Mutational series of a nanobody against a cupin domain-containing protein

The target was a cupin domain-containing protein from Salinimicrobium.

Target sequence: MLVKEIISELPTATKILVRKFEQEAGSHVLAIGLNKDVILKEHKSDIPARILVIKGAVTYIAGEKRTRLELFDEHIIPVGEYHAVQPHEDSIFLVIKK

Starting nanobody (numbered sequentially, like the target): EVQLVESGGRLVRTGGSLRLSCAASGDIDSIQIMGWFRQAPGKEREVVAEIYILLGGEWHADFVKGRFTISRDNAKNTVYLQMNSLKPEDTAVYYCAADENRQQRPGYDHWGQGTQVTVSS

The predicted pose of the binder on its target:
């Protein structure tokens, strides 16, 4: 189970944890795990996406904008927006593309 | 084992363009991030750009933003660095690197041999 694998690795992870839900076509869903000391550093995507927090809490950082996302909060990631994700505790969020 | 082979480095004049290639082979299914690094004589190695294989997306260092672009050809397991508006300060050995994230160690797990880029006045 993808999310349970992330949960088990999360306390000792020193890099981002990424799992992809396999599907043939349509929307793509990724599960991202961040240990409290690991940041998802600034990057951009060529496809629109939605972030959904399923464990912990993170801040979505885009330029000067800081958006705190608590458990089950969602945020739209626009195409081409450089952003980083800073966890406040061991956290897991989904990235849902298209 | 993962093997990375860079190619495309050569001498170009200031203002010129060059595309570097990095072919990945071997046990590559677990690679999560690939990147380009460079090291000029007498300087420390520095990250130029990274591409997130699974997550998607890319990052570029400020000193190359607007000039260099990292990209990927999934069908060939190849990552590129398109280098435009080259300056003498870009002269360095350029390294391709890949990280599997399975070992949870600092830094990148795999490195190529490097390709020399020289930018003349």
């Amino acid at each position: 189970m993808l999310v349970k694998e992330i949960i088990s690795e999360l306390p000792t992870a020193t890099k981002i944890l990424v799992r992809k839900f396999e599907q043939e076509a349509g929307s793509h869903v990724l599960a991202i795990g961040l240990n409290k000391d690991v940041i998802l550093k600034e990057h951009k995507s060529d496809i629109p996406a939605r972030i959904l927090v399923i464990k912990g809490a993170v801040t979505y950082i885009a330029g000067e904008k800081r958006t705190r996302l608590e458990l089950f909060d969602e945020h739209i990631i626009p195409v081409g927006e450089y952003h980083a994700v800073q966890p406040h505790e061991d956290s897991i969020f989904l990235v849902i593309k298209k | 084992e993962v093997q990375l082979v860079e190619s495309g480095g050569r001498l170009v004049r200031t203002g010129g363009s060059l595309r570097l290639s990095c072919a990945a082979s071997g046990d590559i299914d677990s690679i999560q991030i690939m990147g380009w690094f460079r090291q000029a004589p007498g300087k420390e190695r520095e990250v130029v750009a990274e591409i997130y294989i699974l997550l998607g997306g890319e990052w570029h260092a400020d000193f190359v933003k607007g000039r260099f672009t990292i990209s990927r050809d999934n069908a060939k397991n190849t990552v590129y660095l398109q280098m435009n508006s080259l300056k003498p300060e870009d002269t360095a050995v350029y390294y391709c690197a890949a990280d599997e994230n399975r070992q949870q160690r600092p830094g990148y797990d795999h490195w190529g041999q490097g390709t020399q880029v020289t930018v003349s006045s």

All structures and outcomes described here were computed, and statements about binding rest on the predicted quality of the interface, without support from experiment.

The first variant combined the nanobody mutations Tyr52Asn and Glu58Thr, both in CDR2, and was predicted to be deleterious relative to the starting design. Tyr52 had rested against target Ile16, Leu40 and His43, while Glu58 had formed a salt bridge with target Lys44 and lain near the like charge of target Asp46. The variant could not be placed on the target with confidence. A small polar asparagine would plausibly cover this largely hydrophobic patch less well than a ring, although the two mutations could not be judged separately.

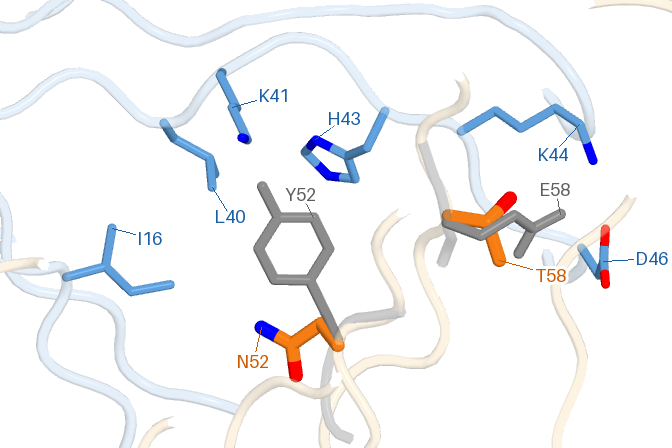
Tyr52Asn and Glu58Thr are overlaid on the starting pose near target Ile16, Leu40, His43, Lys44 and Asp46, with old side chains in gray, new ones in orange and target residues in blue. These views use one predicted model apiece and draw its polar contacts as dashes; some don't hold up in repeat predictions, and the text doesn't count them.

Pairing Tyr52Val with Asn101Gln in CDR3 gave a predicted loss. Asn101 had lain against target Lys15 and hydrogen bonded to the backbone of target Ile16. No reliable binding mode emerged for the variant. Valine is hydrophobic but lacks the reach of tyrosine, and the extra methylene of glutamine could have displaced the amide from its backbone partner, so either mutation may have been responsible.

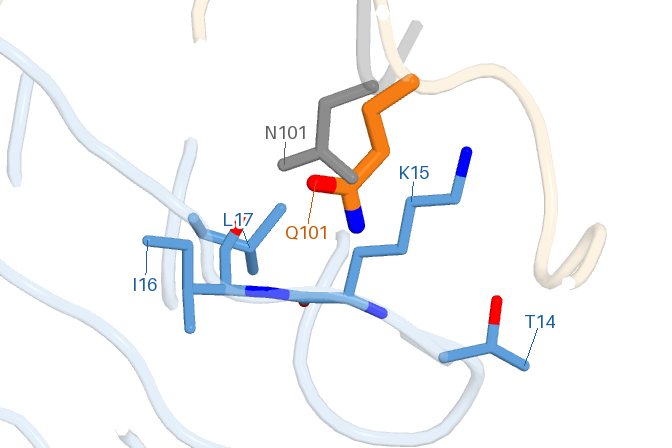
Asn101Gln is overlaid on the starting pose beside target Thr14, Lys15, Ile16 and Leu17.

Tyr52Lys together with Asn101Glu was predicted to diminish binding. The position of the nanobody was again uncertain, leaving only the former contacts to interpret. The lysine would have brought a positive charge to the patch around target Ile16 and Leu40, close to target Lys41. The glutamate, although near target Lys15, could not donate a side-chain hydrogen bond as asparagine can.

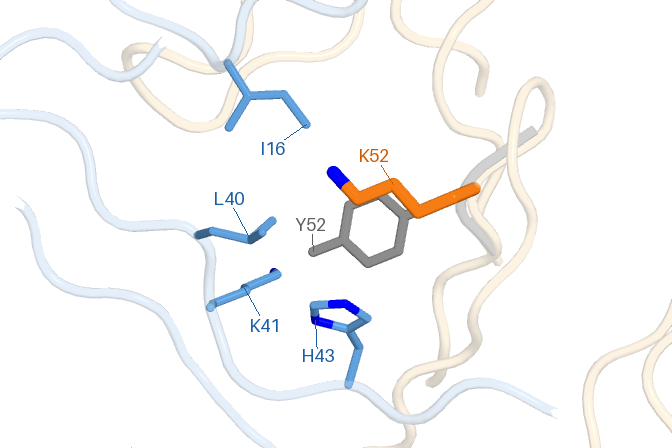
Tyr52Lys is superimposed on the starting pose with target Ile16, Leu40, Lys41 and His43.

Tyr52Asp, made alone, was predicted to be harmful. Replacing this one residue was enough to leave the complex without a well-defined arrangement. The likely reason was that a short carboxylate, which is costly to remove from water, could not stand in for a ring lying on target Ile16, Leu40 and His43.

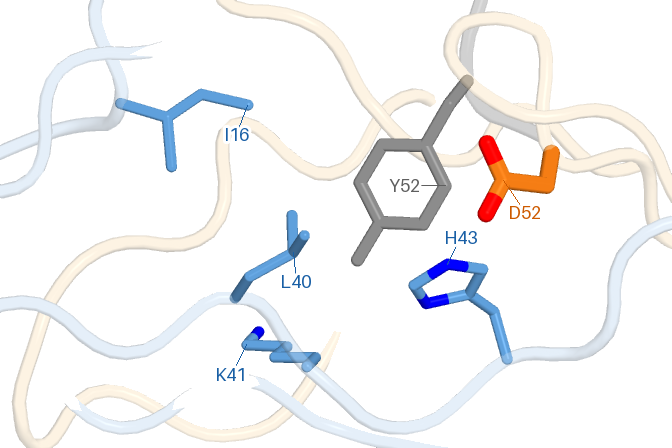
Tyr52Asp is shown with target Ile16, Leu40, Lys41 and His43.

The single CDR3 mutation Gln104Tyr produced a predicted loss, and the starting design remained the running best. Gln104 had touched target Ala13, hydrogen bonded through its own backbone to target Thr14, and engaged the backbone of target Thr14 and Lys15. The variant yielded no trustworthy model of the complex. A rigid ring may have fitted this target loop less readily than a flexible polar side chain.

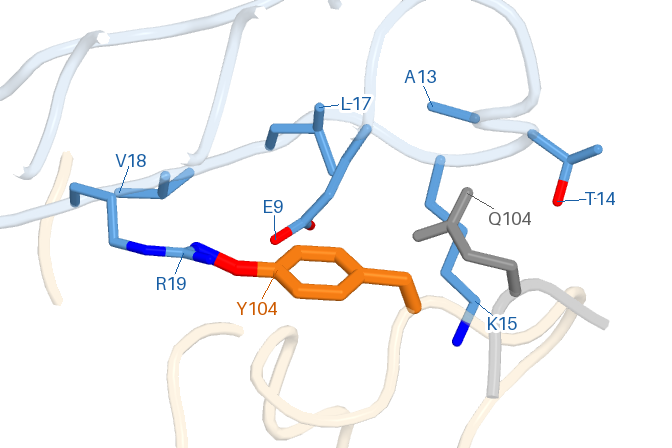
Gln104Tyr is shown among target residues including Ala13, Thr14, Lys15 and Leu17.

The CDR3 mutations Glu100Thr and Gln103Ser together gave a large predicted gain, and both were carried forward. Neither original residue had held a steady contact with the target, whereas Thr100 and Ser103 each hydrogen bonded through the backbone to target Lys15. Elsewhere, nanobody Trp59 and Lys65 came to rest against target Tyr82. Nanobody Leu55 lost its contact with target His43, and Gln104 gave up its packing on target Ala13 and its bond to the backbone of target Thr14. Because the new bonds used main-chain atoms, the shorter side chains probably acted indirectly, by letting CDR3 close around the lysine. Their individual contributions were not resolved.

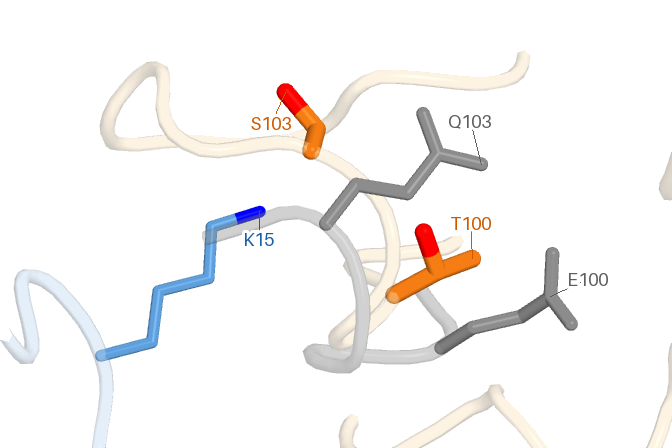
Glu100Thr and Gln103Ser are shown with target Lys15.

On this new running best, Tyr52Asp combined with Asp109Pro in CDR3 was predicted to be strongly deleterious. Tyr52 had still covered target Ile16, Leu40 and His43, while Asp109 had only grazed target Lys15, and the variant had no dependable bound orientation. The result agreed with that of Tyr52Asp alone. Proline might also have distorted CDR3, but its share was unknown.

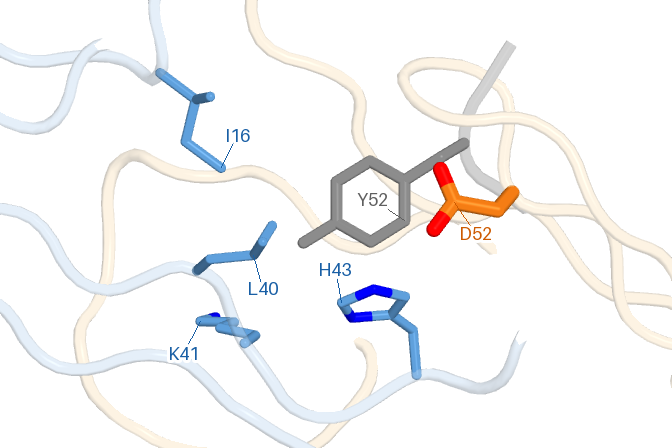
Tyr52Asp from the double mutant is shown with target Ile16, Leu40, Lys41 and His43.

Glu58Thr on its own was predicted to be beneficial and joined the running best. In the preceding design, Glu58 had packed against target Lys44 and formed both a salt bridge and a backbone-to-backbone hydrogen bond with it. Thr58 kept only the backbone bond. Nanobody Leu55 now met target Leu30 and His43 while leaving Ile32, and the backbone of nanobody His60 bonded to target Tyr82. The salt bridge thus appeared dispensable. Threonine may have favored an extended backbone, or removed a charge that had been near target Asp46 in the starting model. In hindsight, this result pointed to Tyr52Asn as the likelier liability in the first variant, although the backgrounds differed.

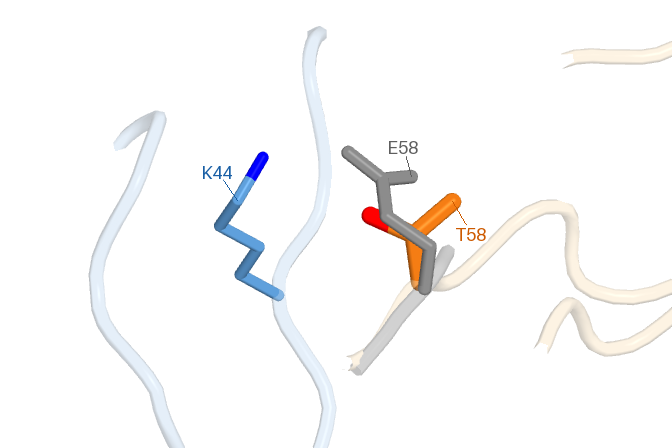
Glu58Thr is shown beside target Lys44.

Gln104Gly was predicted to diminish binding. Glycine preserved the backbone hydrogen bond to target Thr14, but the neighboring nanobody Ser103 lost its bond to target Lys15. Added backbone freedom may have loosened this stretch of CDR3, which would make the side chain useful even when the direct contact came from the main chain.

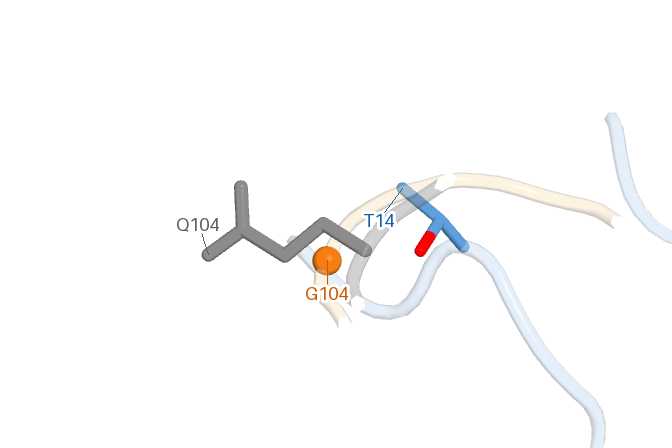
Gln104Gly is shown beside target Thr14.

The CDR2 mutation Gly56Gln was predicted to be neutral and was not retained. Like the glycine, the glutamine made only marginal contact with target Lys44 and Lys97, although nanobody Leu55 regained its contact with target Ile32. The position seemed to have room for a side chain while offering it little to bind.

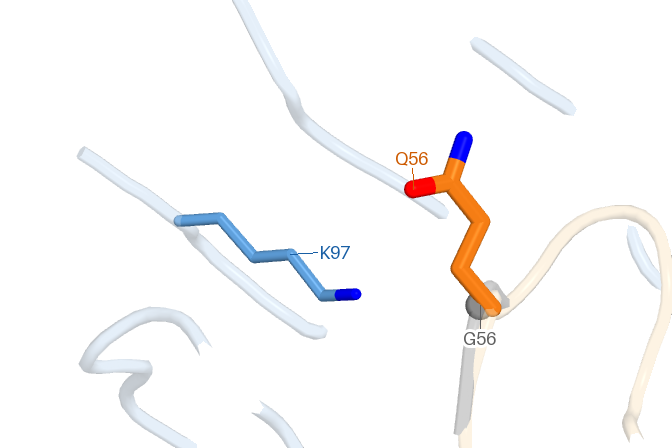
Gly56Gln is shown near target Lys97.

Leu54Phe, also in CDR2, resulted in a predicted loss. Leu54 had rested on Val18 in a target strand, and the phenylalanine kept that contact while extending to target Lys20. The contacts did not account for the outcome, though the broad, flat ring may have matched this surface less well than leucine.

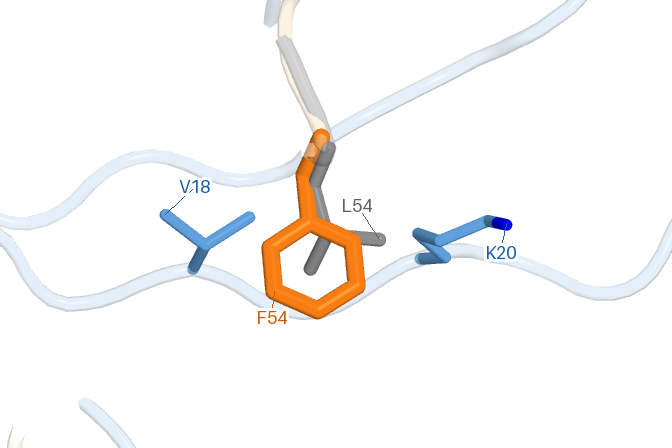
Leu54Phe is shown with target Val18 and Lys20.

At the end of CDR2, Trp59Leu was predicted to be harmful. The tryptophan had spanned target Glu42 and Tyr82, whereas leucine reached only Tyr82. The backbone bond from nanobody His60 to that tyrosine also disappeared, and a new hydrogen bond between nanobody Gln104 and target Thr14 evidently did not compensate. The wide indole was probably better able to bridge these two target loops.

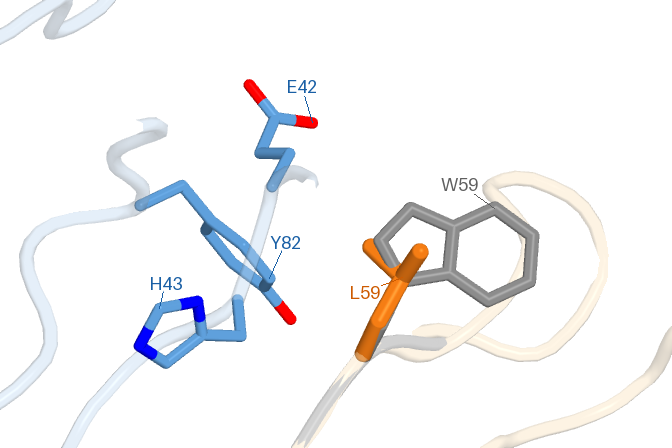
Trp59Leu is shown with target Glu42, His43 and Tyr82.

A variant carrying Ile33Glu in CDR1 and Leu55Tyr in CDR2 showed a large predicted loss. Ile33 had scarcely reached target Lys41, and Glu33 formed a salt bridge with it. Tyr55 retained the leucine's contacts with target Leu30, Leu40, His43 and Val95 and its backbone bond to target Lys97, and it added packing on Lys97 and a hydrogen bond to His43. These apparently favorable changes left the result unexplained. Tyrosine may have crowded a site suited to leucine, or the new charge may have been costly at the interface, but neither mutation was tested alone.

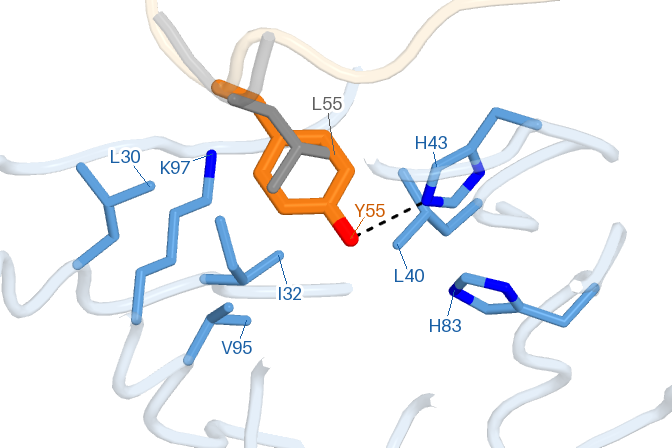
Leu55Tyr is shown among target residues including Leu30, Leu40, His43, Val95 and Lys97.

Tyr52Phe with Gln104Arg was predicted to boost binding, and the pair entered the running best. In the preceding design, Tyr52 had lain on target Ile16, Leu40 and His43 and hydrogen bonded to the backbone of target Lys41. Phe52 kept the ring contacts and packed against Lys41 in place of that bond, suggesting that the ring mattered more than the hydroxyl. Arg104 maintained the backbone bond to target Thr14 and also reached the backbone of target Thr12, as a long, flexible hydrogen-bond donor is well equipped to do. The gain could not be assigned to either mutation individually.

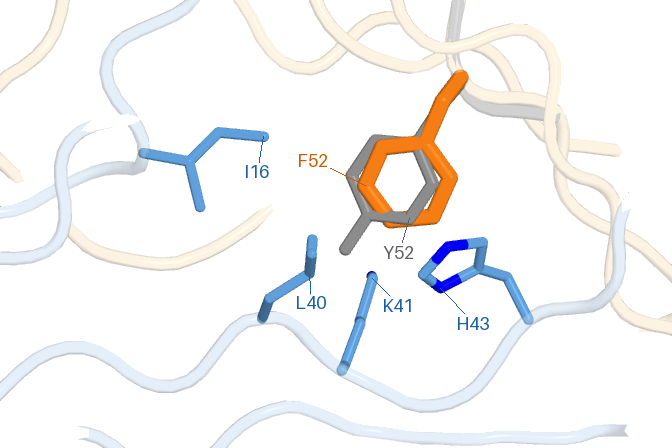
Tyr52Phe is shown with target Ile16, Leu40, Lys41 and His43.

Leu54Phe, this time accompanied by Thr58Ile, was predicted to be deleterious. Phe54 contacted target Val18 as leucine had, and Ile58 kept the backbone bond with target Lys44 while adding packing against it. Nanobody Leu55, however, drew away from target His43. Since Leu54Phe had been unfavorable alone, it may have explained the loss, and the effect of isoleucine remained uncertain.

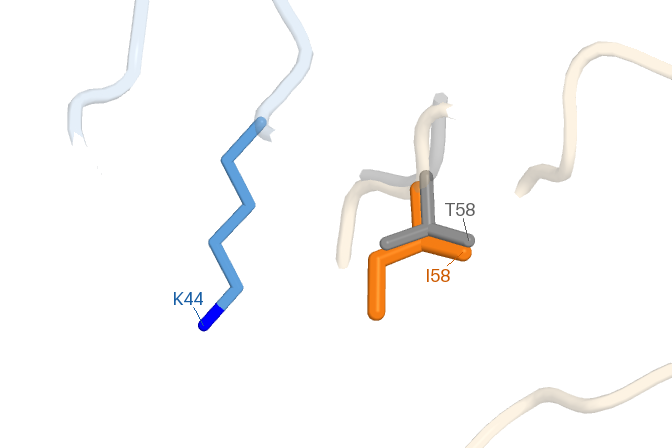
Thr58Ile is shown beside target Lys44.

The CDR3 mutations Thr100Asn and Ser103Thr jointly gave a predicted loss. Both positions kept their backbone bonds to target Lys15, which also acquired a further hydrogen bond from Thr103 and a salt bridge with nanobody Asp109. In addition, nanobody Gln32 settled against target Ile16. The contacts offered no clear cause, although the slightly larger side chains may have strained the loop.

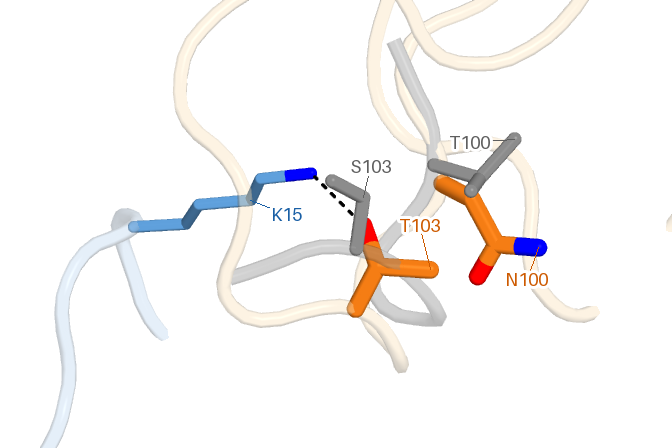
Thr100Asn and Ser103Thr are shown with target Lys15.

The best design overall carried Tyr52Phe, Glu58Thr, Glu100Thr, Gln103Ser and Gln104Arg. It represented a large predicted gain over the starting nanobody, and its interface was modelled with confidence.

Final sequence: EVQLVESGGRLVRTGGSLRLSCAASGDIDSIQIMGWFRQAPGKEREVVAEIFILLGGTWHADFVKGRFTISRDNAKNTVYLQMNSLKPEDTAVYYCAADTNRSRRPGYDHWGQGTQVTVSS

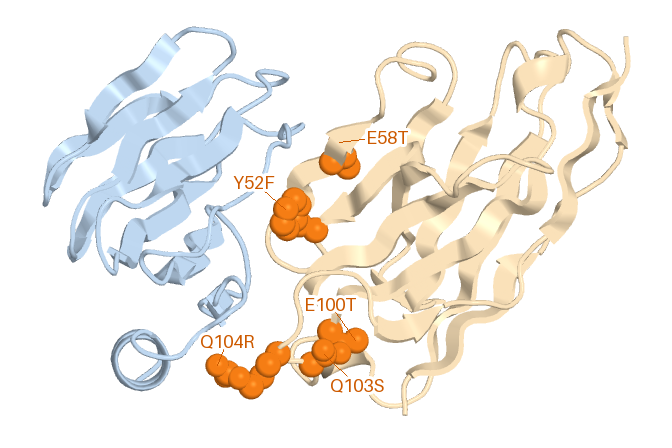
The whole final complex is shown with the target in pale blue, the nanobody in pale orange and the side chains that differ from the start as orange spheres.

Taken together, the predictions favored a binder that covered the target's hydrophobic patch with CDR2 and surrounded target Lys15 with CDR3. In CDR2, they preferred an aromatic ring at position 52 against target Ile16, Leu40 and His43, leucine at 54 on target Val18, and tryptophan at 59 across target Glu42 and Tyr82. Leucine was retained at 55 beside target Leu40 and His43, and threonine was preferred to glutamate at 58, where the backbone paired with target Lys44. The final model also included contacts from unmutated nanobody residues, among them Gln32 with target Ile16, Glu50 with target Lys41, and His60 and Lys65 with target Tyr82.

In CDR3, target Lys15 was held by a salt bridge from Asp99 and by the backbone at positions 100, 103 and 105. The favored combination had small hydroxyl-bearing residues, threonine at 100 and serine at 103, and a long, flexible polar residue at 104 beside target Thr12 and Thr14. The predictions argued against small or charged residues at nanobody position 52, phenylalanine at 54, leucine at 59, and glycine or tyrosine at 104, as well as the pairs Glu33 with Tyr55 and Asn100 with Thr103. Added contacts alone were a poor guide to predicted binding, which appeared to depend more on side chains that fitted the surface and preserved the backbone hydrogen bonds.